A tryptophan on a β-strand, with a leucine and several glutamates for neighbours, marks the site where this nanobody is modelled on its target, a cystatin domain-containing protein. All structures and binding effects here are model predictions, and experiments might show something different.

Target sequence: MEVKMLLLLTALEVGRAAGRHHGLSMPGSPSNISRNDATLQQVVLNAAHSFNNQSNDAFLFKPSAIHRAQRQVVKGIRYIVDFQISRTVCHKRDHIKDLSKCDLQPSGRLHQTFQCHLELWVIPWKHQSEILELLCKP

Starting nanobody: QVQLQESGGGLVQPGGSLRLSCAASGFTFSSSYMRWYRQAPGEEREFVAFINRSGGFANYADSVKGRFTISRDNGKNTLYLQMNSLKPEDTAVYFCVALDDGLDYSWGQGTQVTVSS

Predicted complex (target, then binder):
Amino acid sequence: MEVKMLLLLTALEVGRAAGRHHGLSMPGSPSNISRNDATLQQVVLNAAHSFNNQSNDAFLFKPSAIHRAQRQVVKGIRYIVDFQISRTVCHKRDHIKDLSKCDLQPSGRLHQTFQCHLELWVIPWKHQSEILELLCKP
Amino acid sequence: QVQLQESGGGLVQPGGSLRLSCAASGFTFSSSYMRWYRQAPGEEREFVAFINRSGGFANYADSVKGRFTISRDNGKNTLYLQMNSLKPEDTAVYFCVALDDGLDYSWGQGTQVTVSS
């Protein structure tokens, strides 16, 4: 009975990662996620849009590397991502929405890279996400 | 026990300014994320501004961008909202909100802001 109850509790805790919001929520340990994860790719792309919205640069930046990514169960899901953004050839004034169509600046004076730390809170039952932290340094 | 006490609300003319303060106690203020919410009569609570633990990152609702500035002083355990170019639609009760490490909310009592033409 003790072993069976322990296995059931483990399965229920994995089920909580699906974002059920009733009852007390306890933070889980962060766990690594694949850099190729489709949700993660969208997460860093949205963070780049947020950076571009606040930037005074003449060009758009896009994600160019993901160094580390973790996911944590909280009241929702917290993503903790260290990633890199780099200046593209696309001008900010052209209002291009799809950054994947923007080539990176070649080596030279226009090449610029920032190292970014992102914390994102995803609240699946509200169909929303919130940036808790986005800090980018050259 | 988390305690959040807002102050600095009042009556102001359109175009005017106010600075709200939130004194925090009963928790490690520097380890929390902080927010301002507001609630107009007959409306649901609305997000206003967010600030990270260090104060180095902030985010705003579109309706207040460029007019409001959130800040914090971790040495004084105090959160601030500088409100400029106030409009009648900014009339609401303003709430200080703390998010702990598990992203659990703690709410202040609120302070009334009235922008009257």

Residues are numbered sequentially along each chain, not by an antibody scheme. At the start, the binder's CDR3 places L99, L103 and Y105 against that tryptophan, target W121. CDR1 and CDR2 meet target E119 and the strand from E130 to L134. Each trial is compared with the working design, the best so far, which is initially the starting nanobody.

Trial 1 makes L99G in CDR3, and the modelled interaction gets much weaker. The leucine rests against target W121, whereas the glycine variant has no reliable placement on the target. Removing the side chain probably uncovers part of the indole ring and loosens the loop.

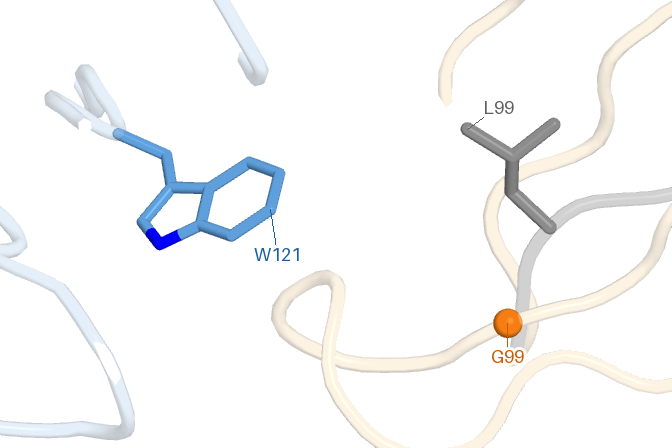
L99G beside target W121, with the old side chain in gray, the new residue in orange and target residues in blue. These views use one predicted model apiece and draw its polar contacts as dashes; the discussion ignores those that don't recur across predictions.

Trial 2 combines G56M in CDR2 with D101W in CDR3, a pair predicted to be harmful. G56 only grazes target L135, and D101 has a backbone hydrogen bond with target R78. With bulky residues at both positions the binding mode is uncertain, and neither substitution can be blamed alone.

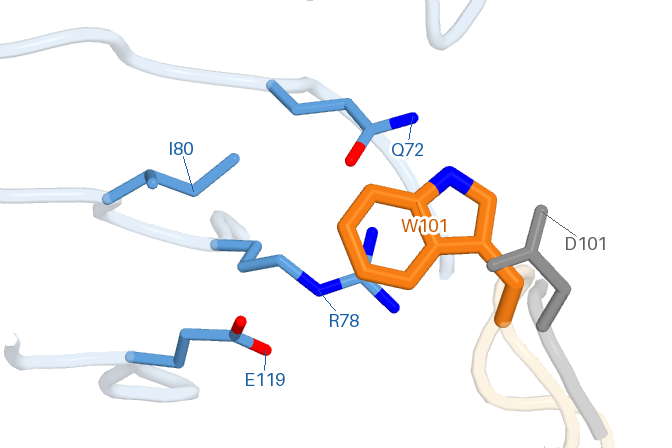
D101W with target Q72, R78, I80 and E119.

In trial 3, F57L in CDR2 leaves the modelled interaction about as strong as before. Phenylalanine lies along target I131 to L134, while the smaller leucine keeps only E133. The binder shifts and brings its N52 against target E133, which may offset the loss. The working design keeps F57.

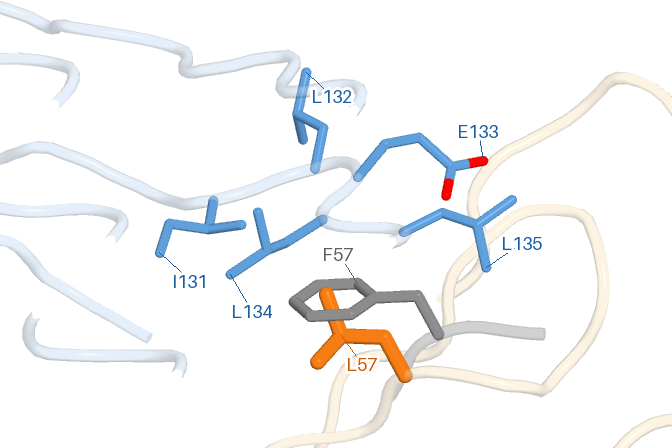
F57L along the target strand from I131 to L135.

Trial 4 pairs R35G in CDR1 with D101Y, and the calculation strongly disfavors the result. Glycine cannot replace the arginine's salt bridge to target E130, and the residue bonded to target R78 changes at the same time. No dependable complex emerges, and the two effects cannot be separated here.

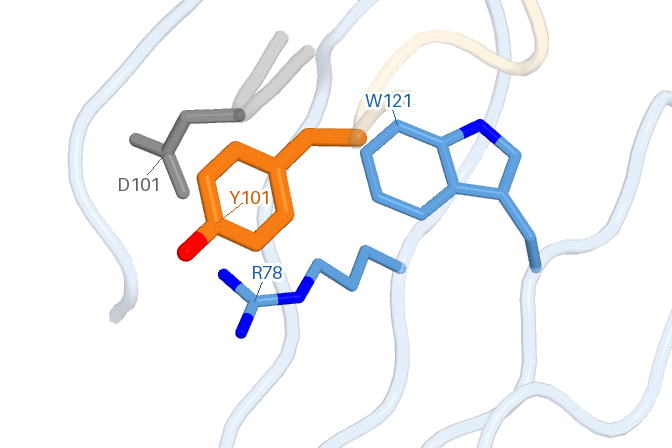
D101Y with target R78 and W121.

N52H in CDR2, trial 5, is predicted to be harmless but brings no gain. The asparagine only brushes target L132, E133 and L135. Histidine hydrogen-bonds to target E119 and E133 and leans on the latter, while a shift brings binder F57 onto target L135. The new bonds may merely repay the cost of taking polar groups out of water. The substitution is not kept.

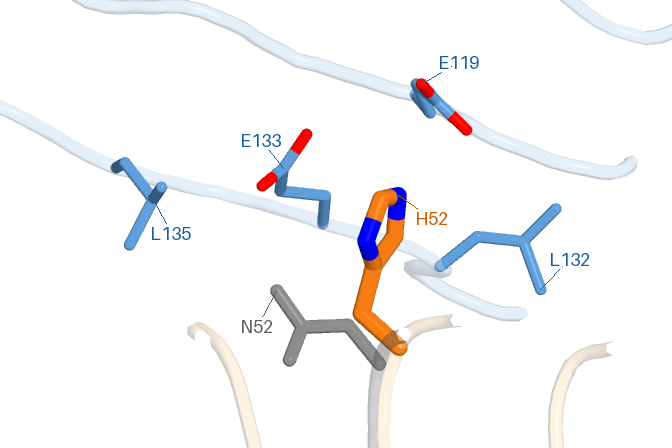
N52H among target E119, L132, E133 and L135.

With Y33Q in CDR1, trial 6, the modelled interaction gets weaker. Tyrosine both hydrogen-bonds to target E119 and lies against L132. The variant cannot be placed with confidence, perhaps because glutamine offers hydrogen bonding without a rigid ring to cover the leucine.

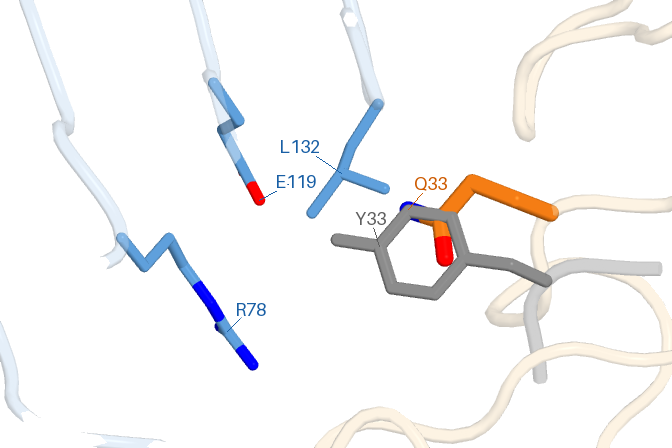
Y33Q with target R78, E119 and L132.

Trial 7 makes R35T alone, which is predicted to be very harmful. Threonine is short and uncharged, so it cannot form the salt bridge to target E130, and the complex becomes poorly defined. Losing the arginine could therefore be enough to account for trial 4.

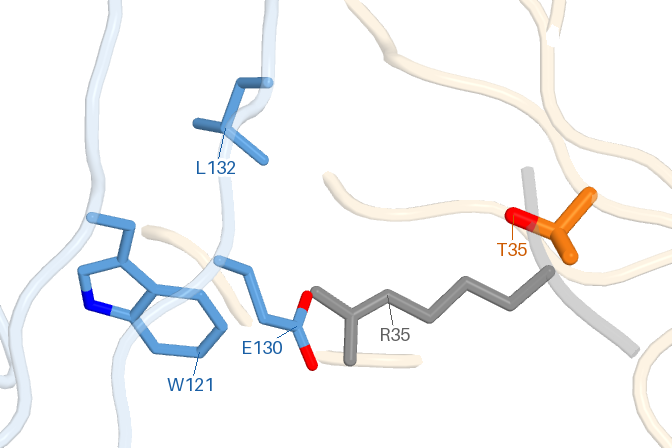
R35T with target W121, E130 and L132.

F57G and L99P together, in trial 8, are strongly disfavored by the calculation. They remove the ring along target I131 to L134 and the leucine on target W121, leaving no trustworthy binding mode. Proline may also distort CDR3, though each substitution's share is unknown.

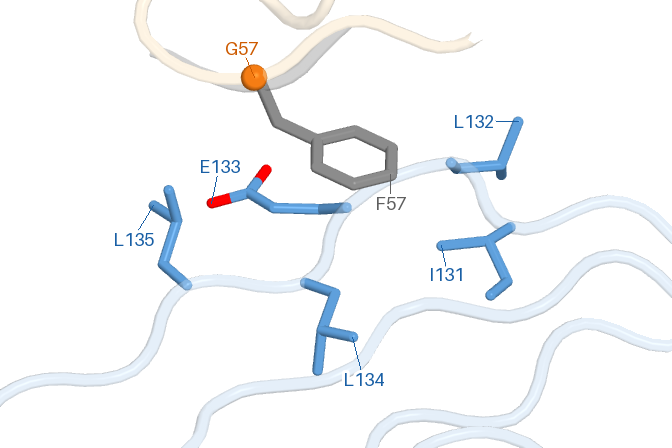
F57G beside target I131 to L135, with the variant laid onto the earlier design's pose.

Trial 9 introduces F50R and F57W in CDR2, and the modelled interaction gets stronger. Position 50 trades a nonpolar contact with target L132 for a salt bridge to E130. W57 still covers target I131 to L134 and adds a hydrogen bond to the L134 backbone, which a phenylalanine side chain cannot make. Binder N52 also settles against target E133, and binder Y105 hydrogen-bonds to target E130. Either substitution could supply the gain, and both enter the working design.

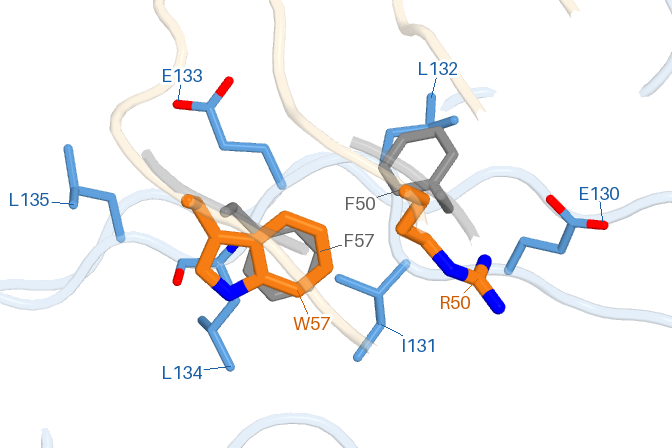
F50R and F57W along target E130 to L135.

Trial 10 brings Y33R and N52L, and the pair is predicted to be very harmful. The tyrosine that meets target E119 and L132 is gone, and a nonpolar leucine replaces the asparagine beside target E133. The new geometry is too uncertain to show which matters more.

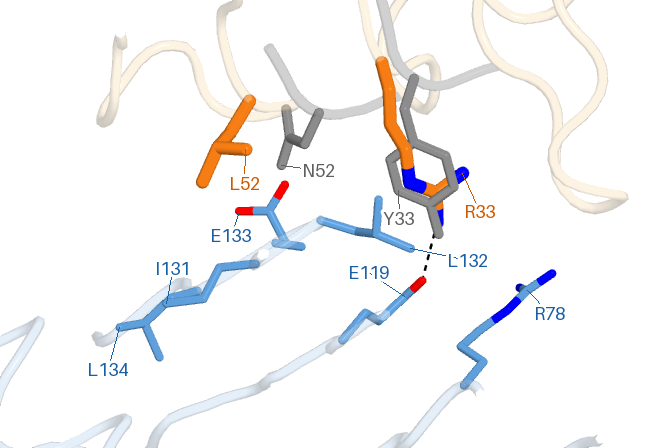
Y33R and N52L with target R78, E119 and I131 to L134.

The modelled interaction gets much weaker with Y33E in trial 11. A carboxylate replaces the ring on target L132 and the hydrogen bond to E119, and no reliable pose is found. Repulsion from E119 is plausible, but neutral glutamine is also disfavored here, which suggests that the tyrosine itself matters.

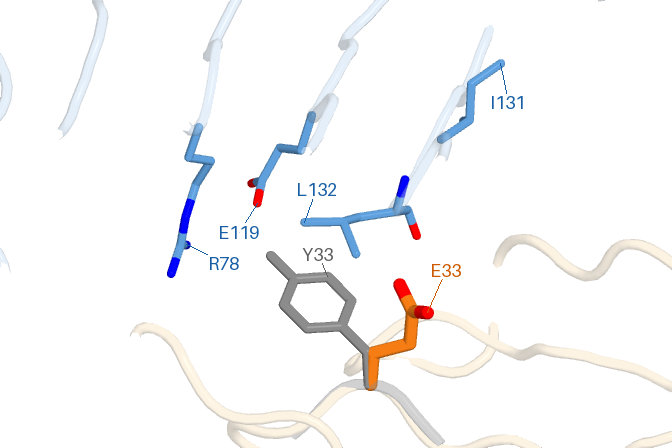
Y33E near target R78, E119, I131 and L132, with the variant laid onto the earlier design's pose.

Trial 12, R35H, is neither favored nor disfavored by the calculation. The salt bridge to target E130 becomes a hydrogen bond, binder R50 presses against E130, and binder L103 loses touch with target L132. Unlike threonine, histidine seems able to maintain a polar link, although R50 is now present and may cushion the lost charge. R35 stays.

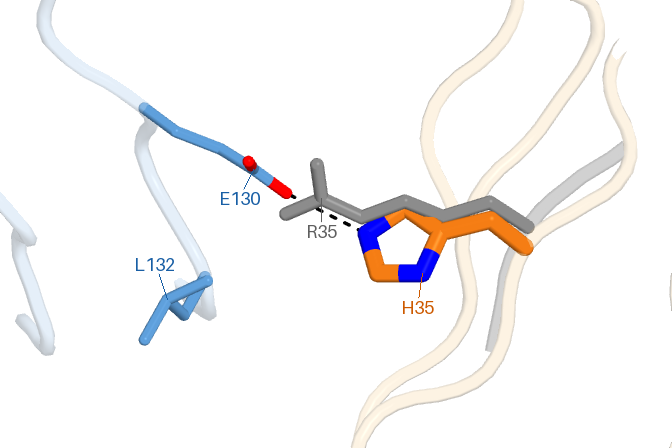
R35H with target E130 and L132.

In trial 13, L103W in CDR3 makes the modelled interaction much stronger. By now the leucine touches target V74, R78, W121 and L132, and tryptophan keeps these while reaching K75. Its broad ring probably fits better over these hydrophobic residues and the aliphatic stems of the lysine and arginine. The gain comes even though binder D101 loses its hydrogen bond to target R78, and binder D104 its contact and salt bridge with target K75. W103 joins the working design.

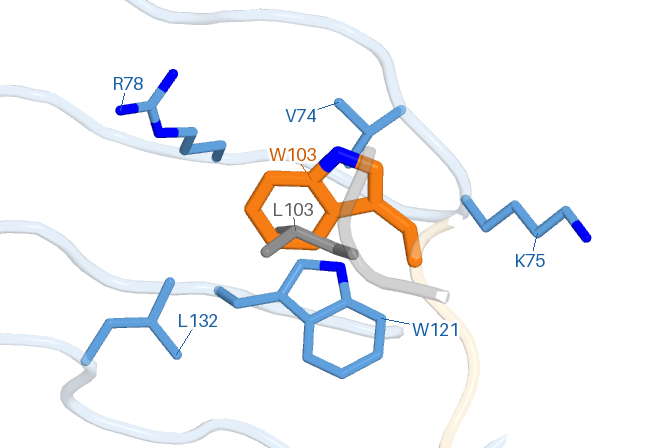
L103W among target V74, K75, R78, W121 and L132.

G102N in CDR3, trial 14, is predicted to make little difference. Both residues only skim target K75, so the side chain appears to have little to do. Binder D104 regains its salt bridge to K75 and binder R50 rests against target E130, without a net benefit. The glycine is retained.

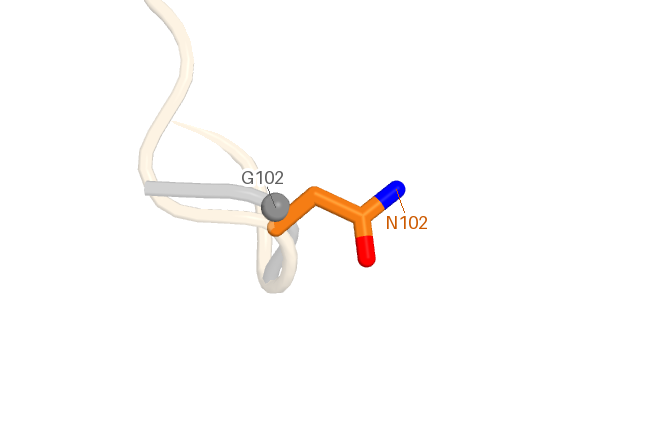
G102N, with no target residue close enough to be drawn.

The calculation strongly disfavors L99R in trial 15. The leucine's contact with target W121 is lost, and the binder adopts a different pose, in which the arginine forms a salt bridge with target E133 and touches L135. Together with L99G, this suggests that position 99 needs a nonpolar side chain against the tryptophan.

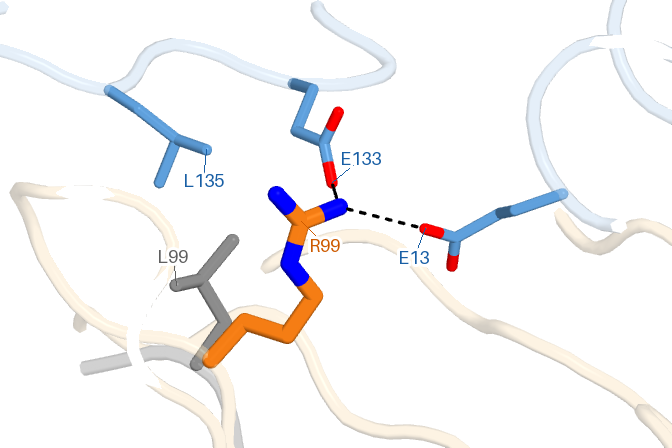
L99R with target E13, E133 and L135, with the old binder laid onto the new pose.

Trial 16 makes Y105E in CDR3, which is predicted to be helpful. The tyrosine's contact with target W121 and hydrogen bond to E130 give way to a glutamate close to the like charge of E130, so the local contacts do not explain the gain. Adjustments elsewhere may contribute: binder R50 lies against target E130, binder L99 reaches target L132, and framework K65 hydrogen-bonds to the backbone of target N53. E105 is carried forward.

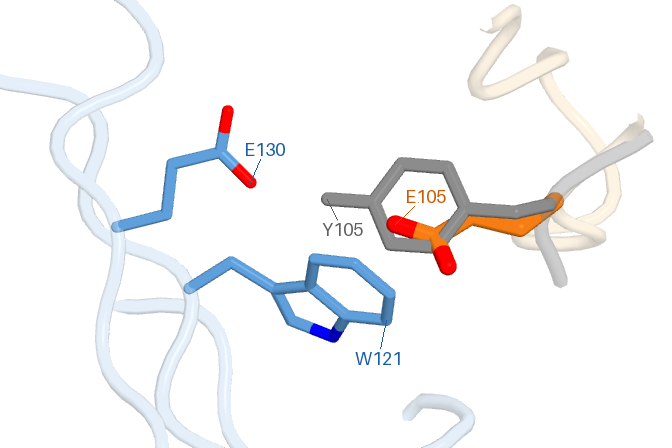
Y105E with target W121 and E130.

The best design overall carries F50R, F57W, L103W and Y105E. The calculation strongly favors it over the start, and its interface is predicted with confidence.

Final sequence: QVQLQESGGGLVQPGGSLRLSCAASGFTFSSSYMRWYRQAPGEEREFVARINRSGGWANYADSVKGRFTISRDNGKNTLYLQMNSLKPEDTAVYFCVALDDGWDESWGQGTQVTVSS

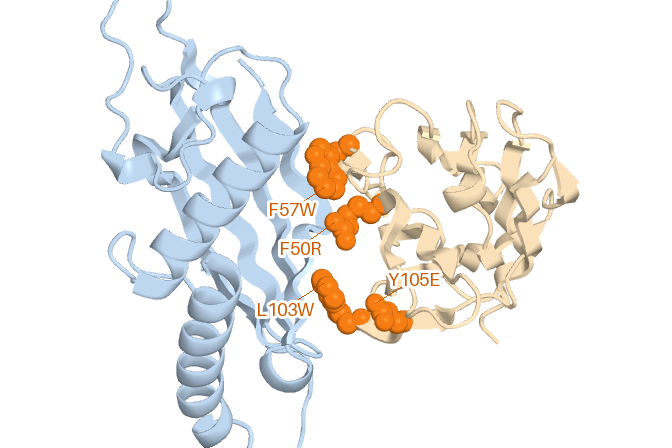
The whole final complex, with the target in pale blue, the binder in pale orange and the side chains that differ from the start as orange spheres.

Against this target, the predictions favor a binder that covers W121 and L132 with nonpolar side chains and offers polar partners to the surrounding glutamates. In CDR3, that means leucine at 99 and tryptophan at 103, whose ring extends to target V74, K75 and R78. In CDR1, tyrosine at 33 serves both target E119 and L132. Position 35 appears to need a side chain that bonds to target E130, either arginine or, with binder R50 present, histidine.

In CDR2, arginine at 50 and tryptophan at 57 are favored as a pair along the target strand. Glutamate is preferred to tyrosine at binder position 105, for unclear reasons, while N52H, F57L and G102N are tolerated without benefit. The predictions argue against replacing binder Y33, cutting position 35 down to a small side chain, putting glycine or arginine at 99, or adding bulk at 56 and 101 together.